# Designing a minibinder for PhnG

The binder covers a stretch of β-sheet and part of a nearby helix on its target, the phosphonate C-P lyase system protein PhnG from Micrococcales.

Target sequence: MSSTDAIAERQQWMAVLALAEVSELSAAWEAWEEKPQVERIRGPESGIVMVRGRIGSGGDRFNLGEATVVRASVRLSGGPLNEDAFGHSYVLGSNPDHAWYSAVFDGMLATTQLREKVQQAVIRPLQHAHELREAAALADAQSTKVDFLTFAREN

Starting binder, 63 residues: QEEEEEEEEELEEAPFGEPHEPFVKEILKKFLSKKLLKKLKEVEIRFYGPDGKLRERIRIRLQ

Predicted starting complex, target first:
Amino acid sequence: MSSTDAIAERQQWMAVLALAEVSELSAAWEAWEEKPQVERIRGPESGIVMVRGRIGSGGDRFNLGEATVVRASVRLSGGPLNEDAFGHSYVLGSNPDHAWYSAVFDGMLATTQLREKVQQAVIRPLQHAHELREAAALADAQSTKVDFLTFAREN
Amino acid sequence: QEEEEEEEEELEEAPFGEPHEPFVKEILKKFLSKKLLKKLKEVEIRFYGPDGKLRERIRIRLQ
């Protein structure tokens, strides 16, 4: 398995965790059996992300925007784990619980002992719920778009 | 011209390497249009903690 595949898989589950509703994450954690112990290493802590861009190699950077973010890091131990595992999160918004749950599940997913179980029991249901929300949002946009395109007749 | 030379050498590194890549993609989606992406050579993401101090800086080359 290449490091590119591992990076892509982690990108997938971290994106799903970041886009989930906190109530979904809370429910998944409450339902989880054989929880590892969780120790906070960093945060959850809020901060500001500033995004800057540069057009040329010699030009100054300019601000593109700012957003509130919460980040967290945790250590997982015990339970089904053979060794300590570490999880991280950066979540847009201001919800410390969102960051905490995301970091915890990220750490569980980093382990071979729990990865497939968390993928199946947590990540895939969350991804499906997100896809349903996106489909509803797209249907609203396409309804507006279809009304506009009635004059032009395009599918 | 060289504002990034005002380095924040006291930057806090991520404790376990580079966990930021999925977050970076979310940030890029939030702040960058397709038109702007074609013009930019580099994007910098700076995280400031609750004390207002720069904690982390990530630079991404786009071109």
């Amino acid at each position: 398995m290449s490091s590119t595949d591992a990076i892509a898989e982690r990108q997938q589950w971290m994106a799903v965790l970041a886009l989930a509703e906190v109530s979904e994450l809370s429910a998944a954690w409450e339902a989880w059996e054989e929880k590892p112990q969780v120790e906070r290493i960093r945060g959850p802590e809020s901060g500001i992300v500033m995004v800057r861009g540069r057009i040329g190699s010699g030009g100054d950077r300019f601000n593109l925007g700012e957003a509130t973010v919460v980040r967290a890091s945790v250590r997982l131990s015990g339970g089904p784990l053979n060794e300590d595992a570490f999880g991280h999160s950066y979540v847009l918004g201001s919800n410390p619980d969102h960051a905490w749950y995301s970091a915890v599940f990220d750490g569980m997913l980093a382990t071979t002992q729990l990865r497939e179980k968390v993928q199946q029991a947590v990540i895939r249901p969350l991804q499906h719920a997100h896809e349903l929300r996106e489909a509803a949002a797209l249907a609203d946009a396409q309804s507006t778009k279809v009304d506009f395109l009635t004059f032009a007749r395009e599918n | 011209q060289e504002e990034e030379e005002e380095e924040e050498e006291e930057l806090e590194e991520a404790p376990f390497g580079e966990p930021h890549e999925p977050f970076v993609k979310e940030i890029l989606k939030k702040f960058l249009s397709k038109k702007l992406l074609k013009k930019l050579k580099e994007v910098e993401i700076r995280f400031y903690g609750p004390d207002g101090k720069l904690r982390e800086r990530i630079r991404i080359r786009l071109q």

Structures and binding outcomes here are predictions drawn from modelled interfaces, not measurements. Each step makes replacements in the running best, initially the starting binder, and is compared with it.

## 1. F31Y, E42Y, E44T

The binder's helical Phe31 rests on target Val51 and Gly65 to Ala67, while its strand residues Glu42 and Glu44 form salt bridges with target arginines. What if all three change?

Prediction: The design scores far below the start. No reliable pose emerges; losing two acids beside arginines is one possible cause.

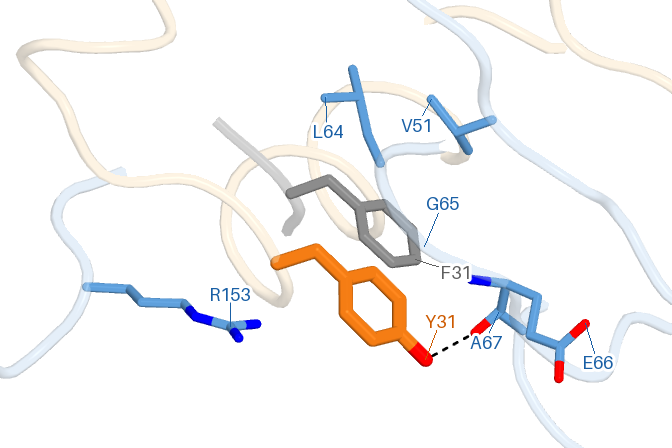
F31Y near target Val51 and Ala67, with the old side chain gray, the new one orange and target residues blue. Only one of the repeated predictions is pictured each time, with dashes for its possible hydrogen bonds; the text counts only contacts that most of the models share.

## 2. E4D, P22L, L40I

In the binder, Glu4 has no lasting contact, helical Pro22 meets target Gln11 and Met14, and loop Leu40 meets target Gly53, Arg54 and Phe62. How do these replacements fare?

Prediction: The effect is negative. Asp4 stays free, Leu22 touches target Met14 and Ala15, and Ile40 moves to target Leu64. Binder Phe31 loses target Val51, so disturbed packing may contribute.

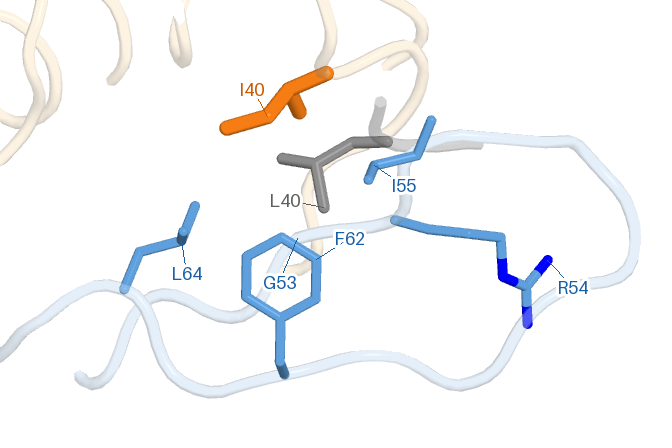
L40I near target Gly53, Phe62 and Leu64.

## 3. F16L

Phe16, in a binder loop, lies against target Phe86. What does leucine do there?

Prediction: It scores level with the start. Leu16 finds no lasting partner, suggesting that the aromatic contact adds little.

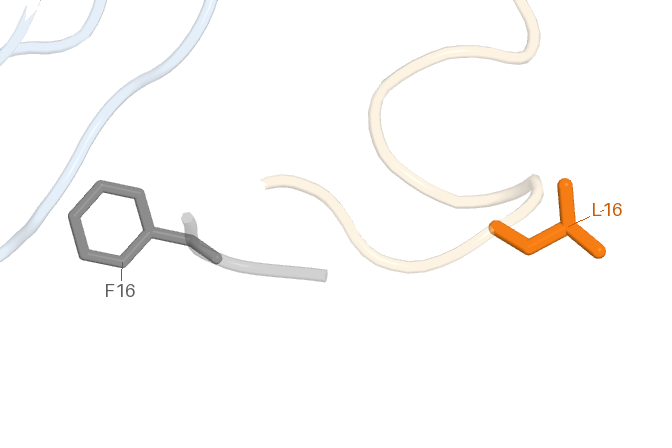
F16L, with no target residue close enough to draw.

## 4. Q1S

The binder's first residue, Gln1, has no regular target partner. What does a smaller side chain do?

Prediction: The effect is neutral. Ser1 is equally unengaged, which probably explains why.

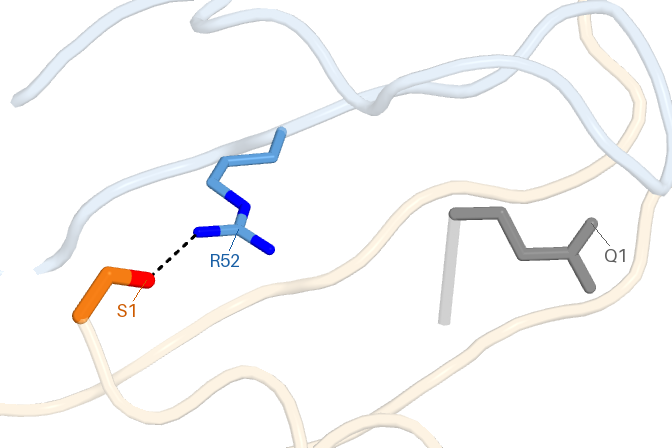
Q1S with target Arg52.

## 5. Q1M

What if the same free glutamine becomes hydrophobic?

Prediction: Methionine scores about even with glutamine. It also makes no lasting contact, though binder Lys30 now touches target Ala67.

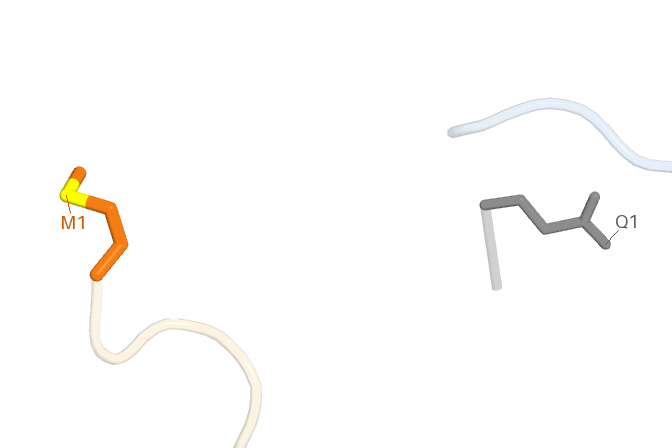
Q1M, with no target residue in range.

## 6. F31L

How does leucine compare with binder Phe31 on target Val51 and Gly65 to Ala67?

Prediction: The two score alike. Leu31 covers the same residues, so an aromatic ring appears optional.

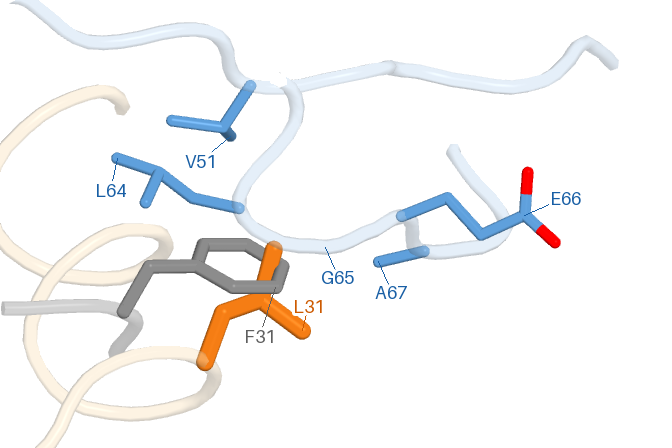
F31L beside target Val51 and Leu64 to Ala67.

## 7. P19E

Binder Pro19, in the loop before the helix, touches target His88. What happens with glutamate?

Prediction: The design scores far above the start and becomes the running best. Glu19 lies against Arg10 and Met14 of the target helix, and binder Glu18 gains a backbone hydrogen bond to target Gln11. Removing proline may let the loop settle there, with an acid near the arginine.

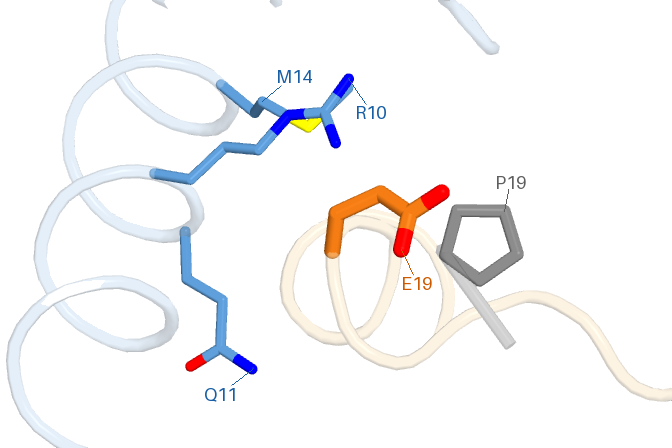
P19E with target Arg10, Gln11 and Met14.

## 8. E3V, F16M, E56R

Binder Glu3 is free, and Phe16 now touches target Tyr90. Glu56, on the binder's second strand, pairs with target Arg71 and hydrogen-bonds to that tyrosine. What follows from replacing them?

Prediction: The net effect is neutral. Val3 is free, and Met16 and Arg56 both keep target Tyr90. Arg56 nears target Arg42 and Arg71, but a restored salt bridge from binder Arg55 to target Glu45 may offset the repulsion.

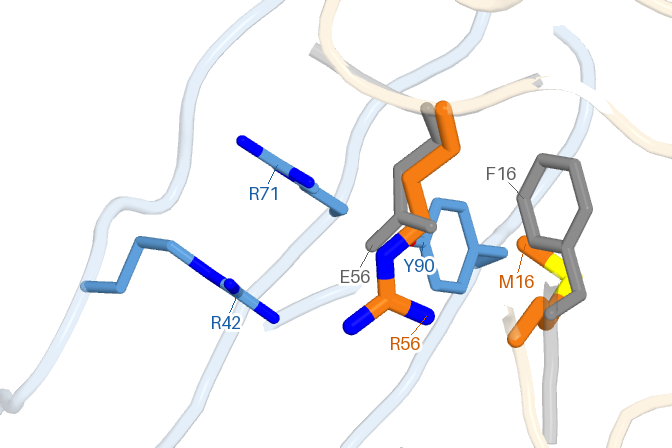
E56R and F16M with target Arg42, Arg71 and Tyr90.

## 9. E2A, E4Y, E26A

Binder Glu2 and Glu4 lack partners, and helical Glu26 only grazes target Leu19 and Leu92. Do these acids matter?

Prediction: The design scores level with the running best. Ala2 and Tyr4 stay free and Ala26 brushes target Leu92, so these acids seem dispensable.

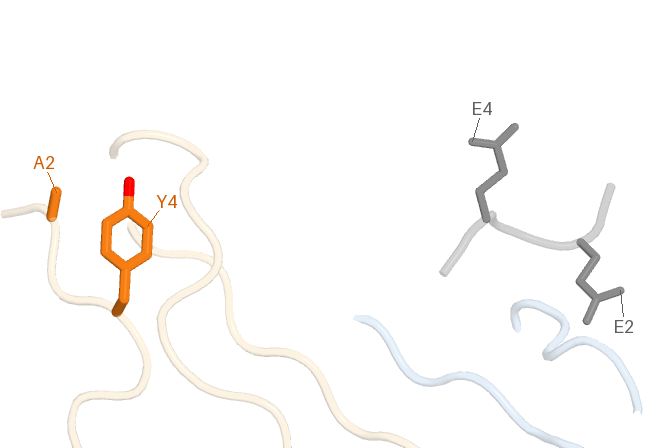
E4Y and E2A, with no target residue nearby.

## 10. E26R

What if binder Glu26, at the fringe of target Leu19 and Leu92, reverses its charge?

Prediction: The effect is negligible. Arg26 lies against both leucines and hydrogen-bonds to the backbone of target Ala18; why this brings no gain is unclear.

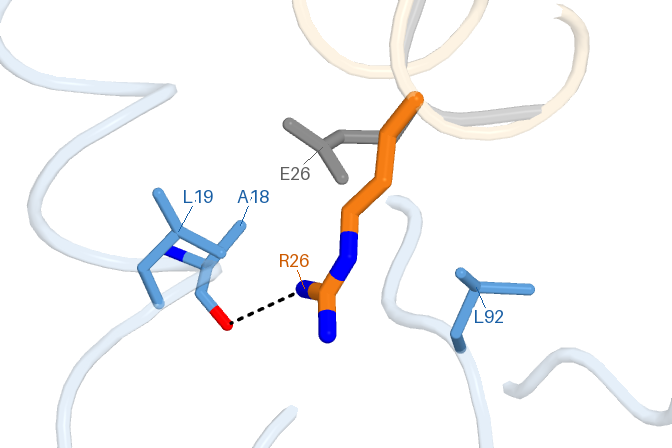
E26R with target Ala18, Leu19 and Leu92.

## 11. F31V

Binder Phe31 still spans target Val51 and Gly65 to Ala67. How does valine fare?

Prediction: It scores far below the running best. Val31 touches target Val51, Leu64 and Gly65 but loses Glu66 and Ala67. Since leucine is tolerated earlier, valine probably lacks reach.

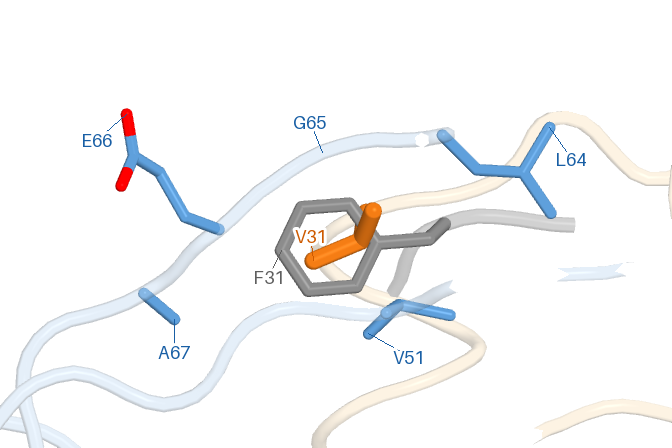
F31V beside target Val51 and Leu64 to Ala67.

## 12. E19T

Binder Glu19 meets target Arg10 and Met14. What does threonine do?

Prediction: The effect is strongly negative. Thr19 keeps only the arginine, and neighbouring loop residues lose target Ile7 and Tyr90. Glutamate's length or charge therefore seems to matter, beyond simply removing proline.

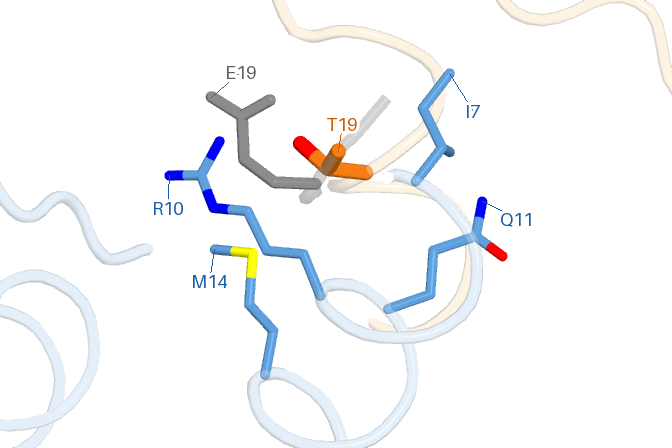
E19T with target Ile7, Arg10 and Met14.

## 13. H20L, F23Q, F47H

The binder's loop His20, helical Phe23 and strand Phe47 all touch target Tyr90, and both phenylalanines cover target Val69. What comes of replacing them together?

Prediction: The result scores far below the running best. The binder cannot be placed with confidence. Polar groups on a hydrophobic face are a plausible cause, though no single replacement is isolated.

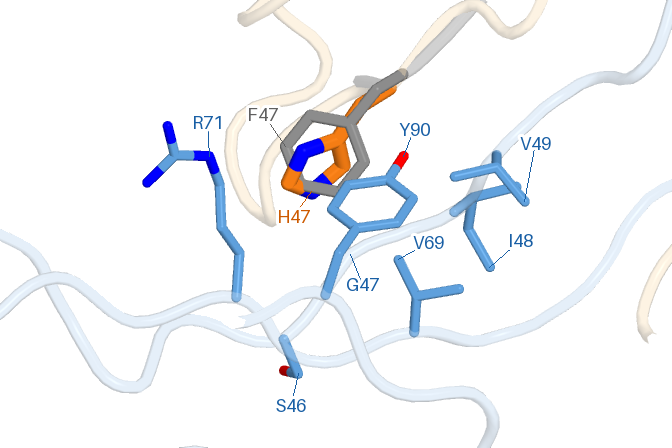
F47H with target Val49, Val69, Arg71 and Tyr90.

## 14. I27Q, I45L, R59F

The binder's helical Ile27 touches target Val49; on its strands, Ile45 skims target Val49 to Val51 and Arg59 adjoins target Arg61. How does this combination do?

Prediction: A large negative effect results. The binder shifts, putting Gln27 on target Leu92, Leu45 on target Val49 and Phe59 on target Arg61. Binder Glu19 loses target Met14. Glutamine may suit these hydrophobic surroundings poorly, but any of the three could contribute.

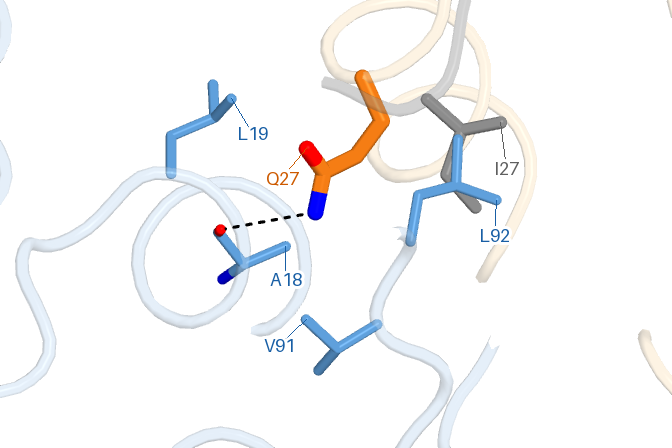
I27Q with target Ala18, Leu19 and Leu92.

## 15. E2D, E42Q, I45W

Binder Glu2 is free, and Ile45 makes only light contact. Binder Glu42 bonds to the backbone of target Arg54 and forms salt bridges with it and Arg61. What is the combined effect?

Prediction: It is negative. In a shifted pose, Asp2 stays free, Gln42 has only a hydrogen bond to target Arg61, and Trp45 covers target Val49, Val51, Val69 and Tyr90. Lost pairing or added bulk may be responsible.

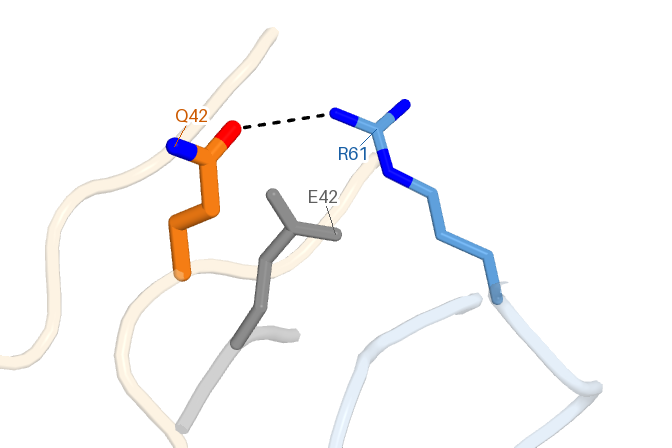
E42Q with target Arg61.

## 16. E12D, R46D, F47Y

Binder loop residue Glu12 is now unengaged. On the binder's first strand, Arg46 bonds to the backbone of target Met50 near target Arg52, and Phe47 covers target Gly47, Val49, Val69, Arg71 and Tyr90. What if these change?

Prediction: The design scores above the running best and succeeds it. Asp12 stays free, Asp46 adds a salt bridge to target Arg52, and Tyr47 hydrogen-bonds to target Arg71. The pose shifts, and binder Glu13 reaches target Arg10, His88 and Tyr90. Turning repulsion into attraction may help, as may the hydroxyl; their shares are unknown.

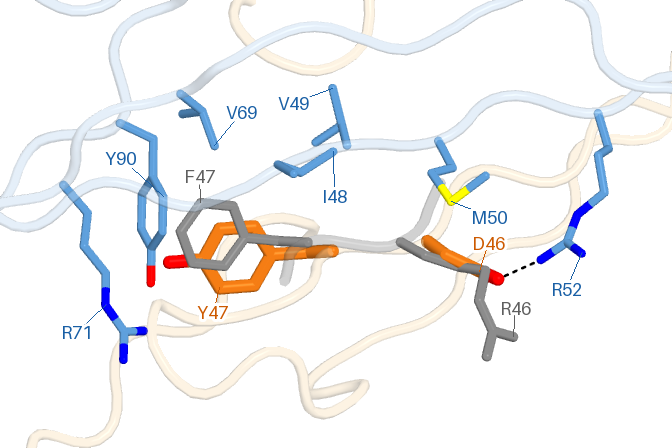
F47Y and R46D with target Met50, Arg52, Arg71 and Tyr90.

## 17. E18P, H20N, Y47F

Binder Glu18 meets target Ile7 and Gln11, binder His20 touches target Met14 and Tyr90, and binder Tyr47 hydrogen-bonds to target Arg71. How do two loop replacements and a return to phenylalanine fare?

Prediction: Together they score far below the running best. Pro18 preserves its contacts, but Asn20 loses target Met14, and Phe47 loses the hydrogen bond and target Tyr90. Binder Glu13 also disengages, so several losses probably add up.

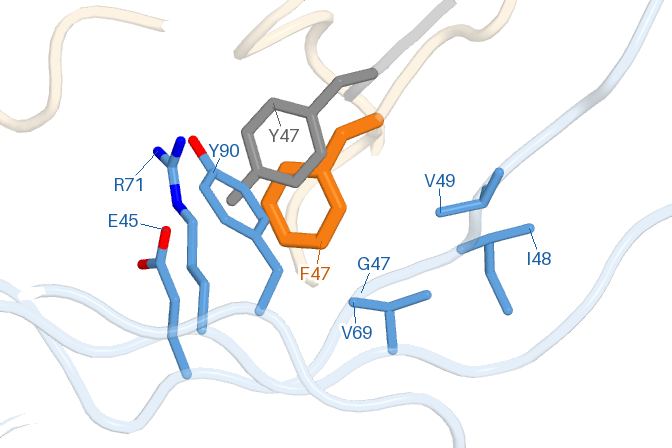
Y47F with target Val69, Arg71 and Tyr90.

## 18. K41S

Lys41, on the binder's first strand, pairs through its backbone with target Arg54. What does serine change?

Prediction: The design scores about the same and is not carried forward. Ser41 keeps the pairing and adds hydrogen bonds to the backbone of target Arg54 and Gly56, suggesting that this side chain matters little.

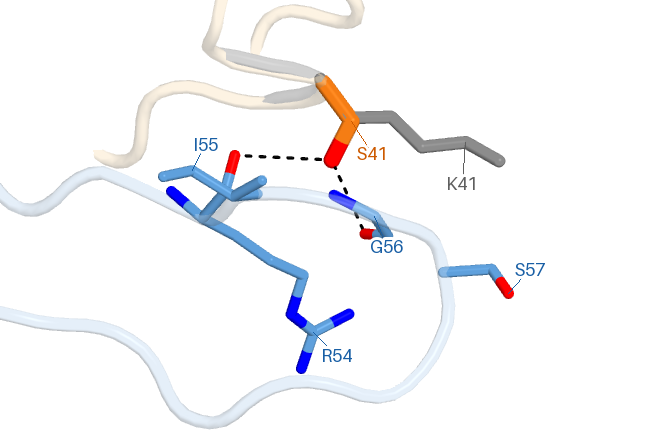
K41S with target Arg54 and Gly56.

## Which design scores highest?

The step 16 design, carrying E12D, P19E, R46D and F47Y, scores far above the start in predicted binding.

Final sequence: QEEEEEEEEELDEAPFGEEHEPFVKEILKKFLSKKLLKKLKEVEIDYYGPDGKLRERIRIRLQ

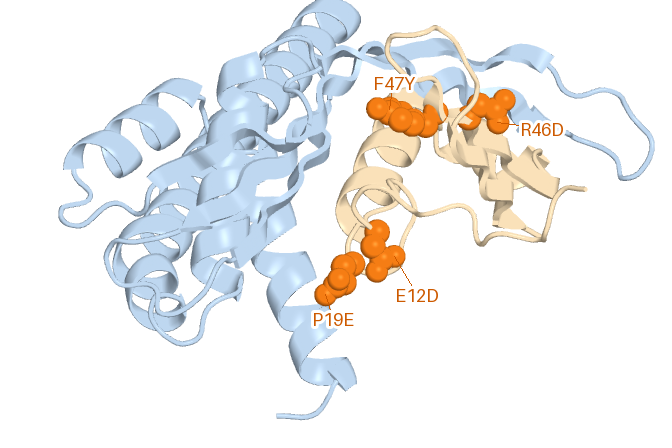
The final complex, with the target pale blue, the binder pale orange and side chains that differ from the start as orange spheres.

## What does this target want from a binder?

The predictions favor a binder strand, positions 41 to 48, paired along target Ile48 to Arg54, with acids at binder positions 42, 44 and 46 facing target Arg52, Arg54 and Arg61. Glutamate at binder position 19, beside target Arg10, is the one individually isolated gain.

Over the sheet, the predictions favor hydrophobic binder residues at 23, 27, 40 and 45, phenylalanine or leucine at 31, and tyrosine at 47, with binder His20 against target Met14 and Tyr90. Except at 31, this evidence comes from combined replacements.

They disfavor valine at binder position 31 and proline or threonine at 19. Less certainly, they disfavor making the hydrophobic face polar or removing the first strand's acids. Extra contacts at binder positions 26 and 41 bring no predicted benefit.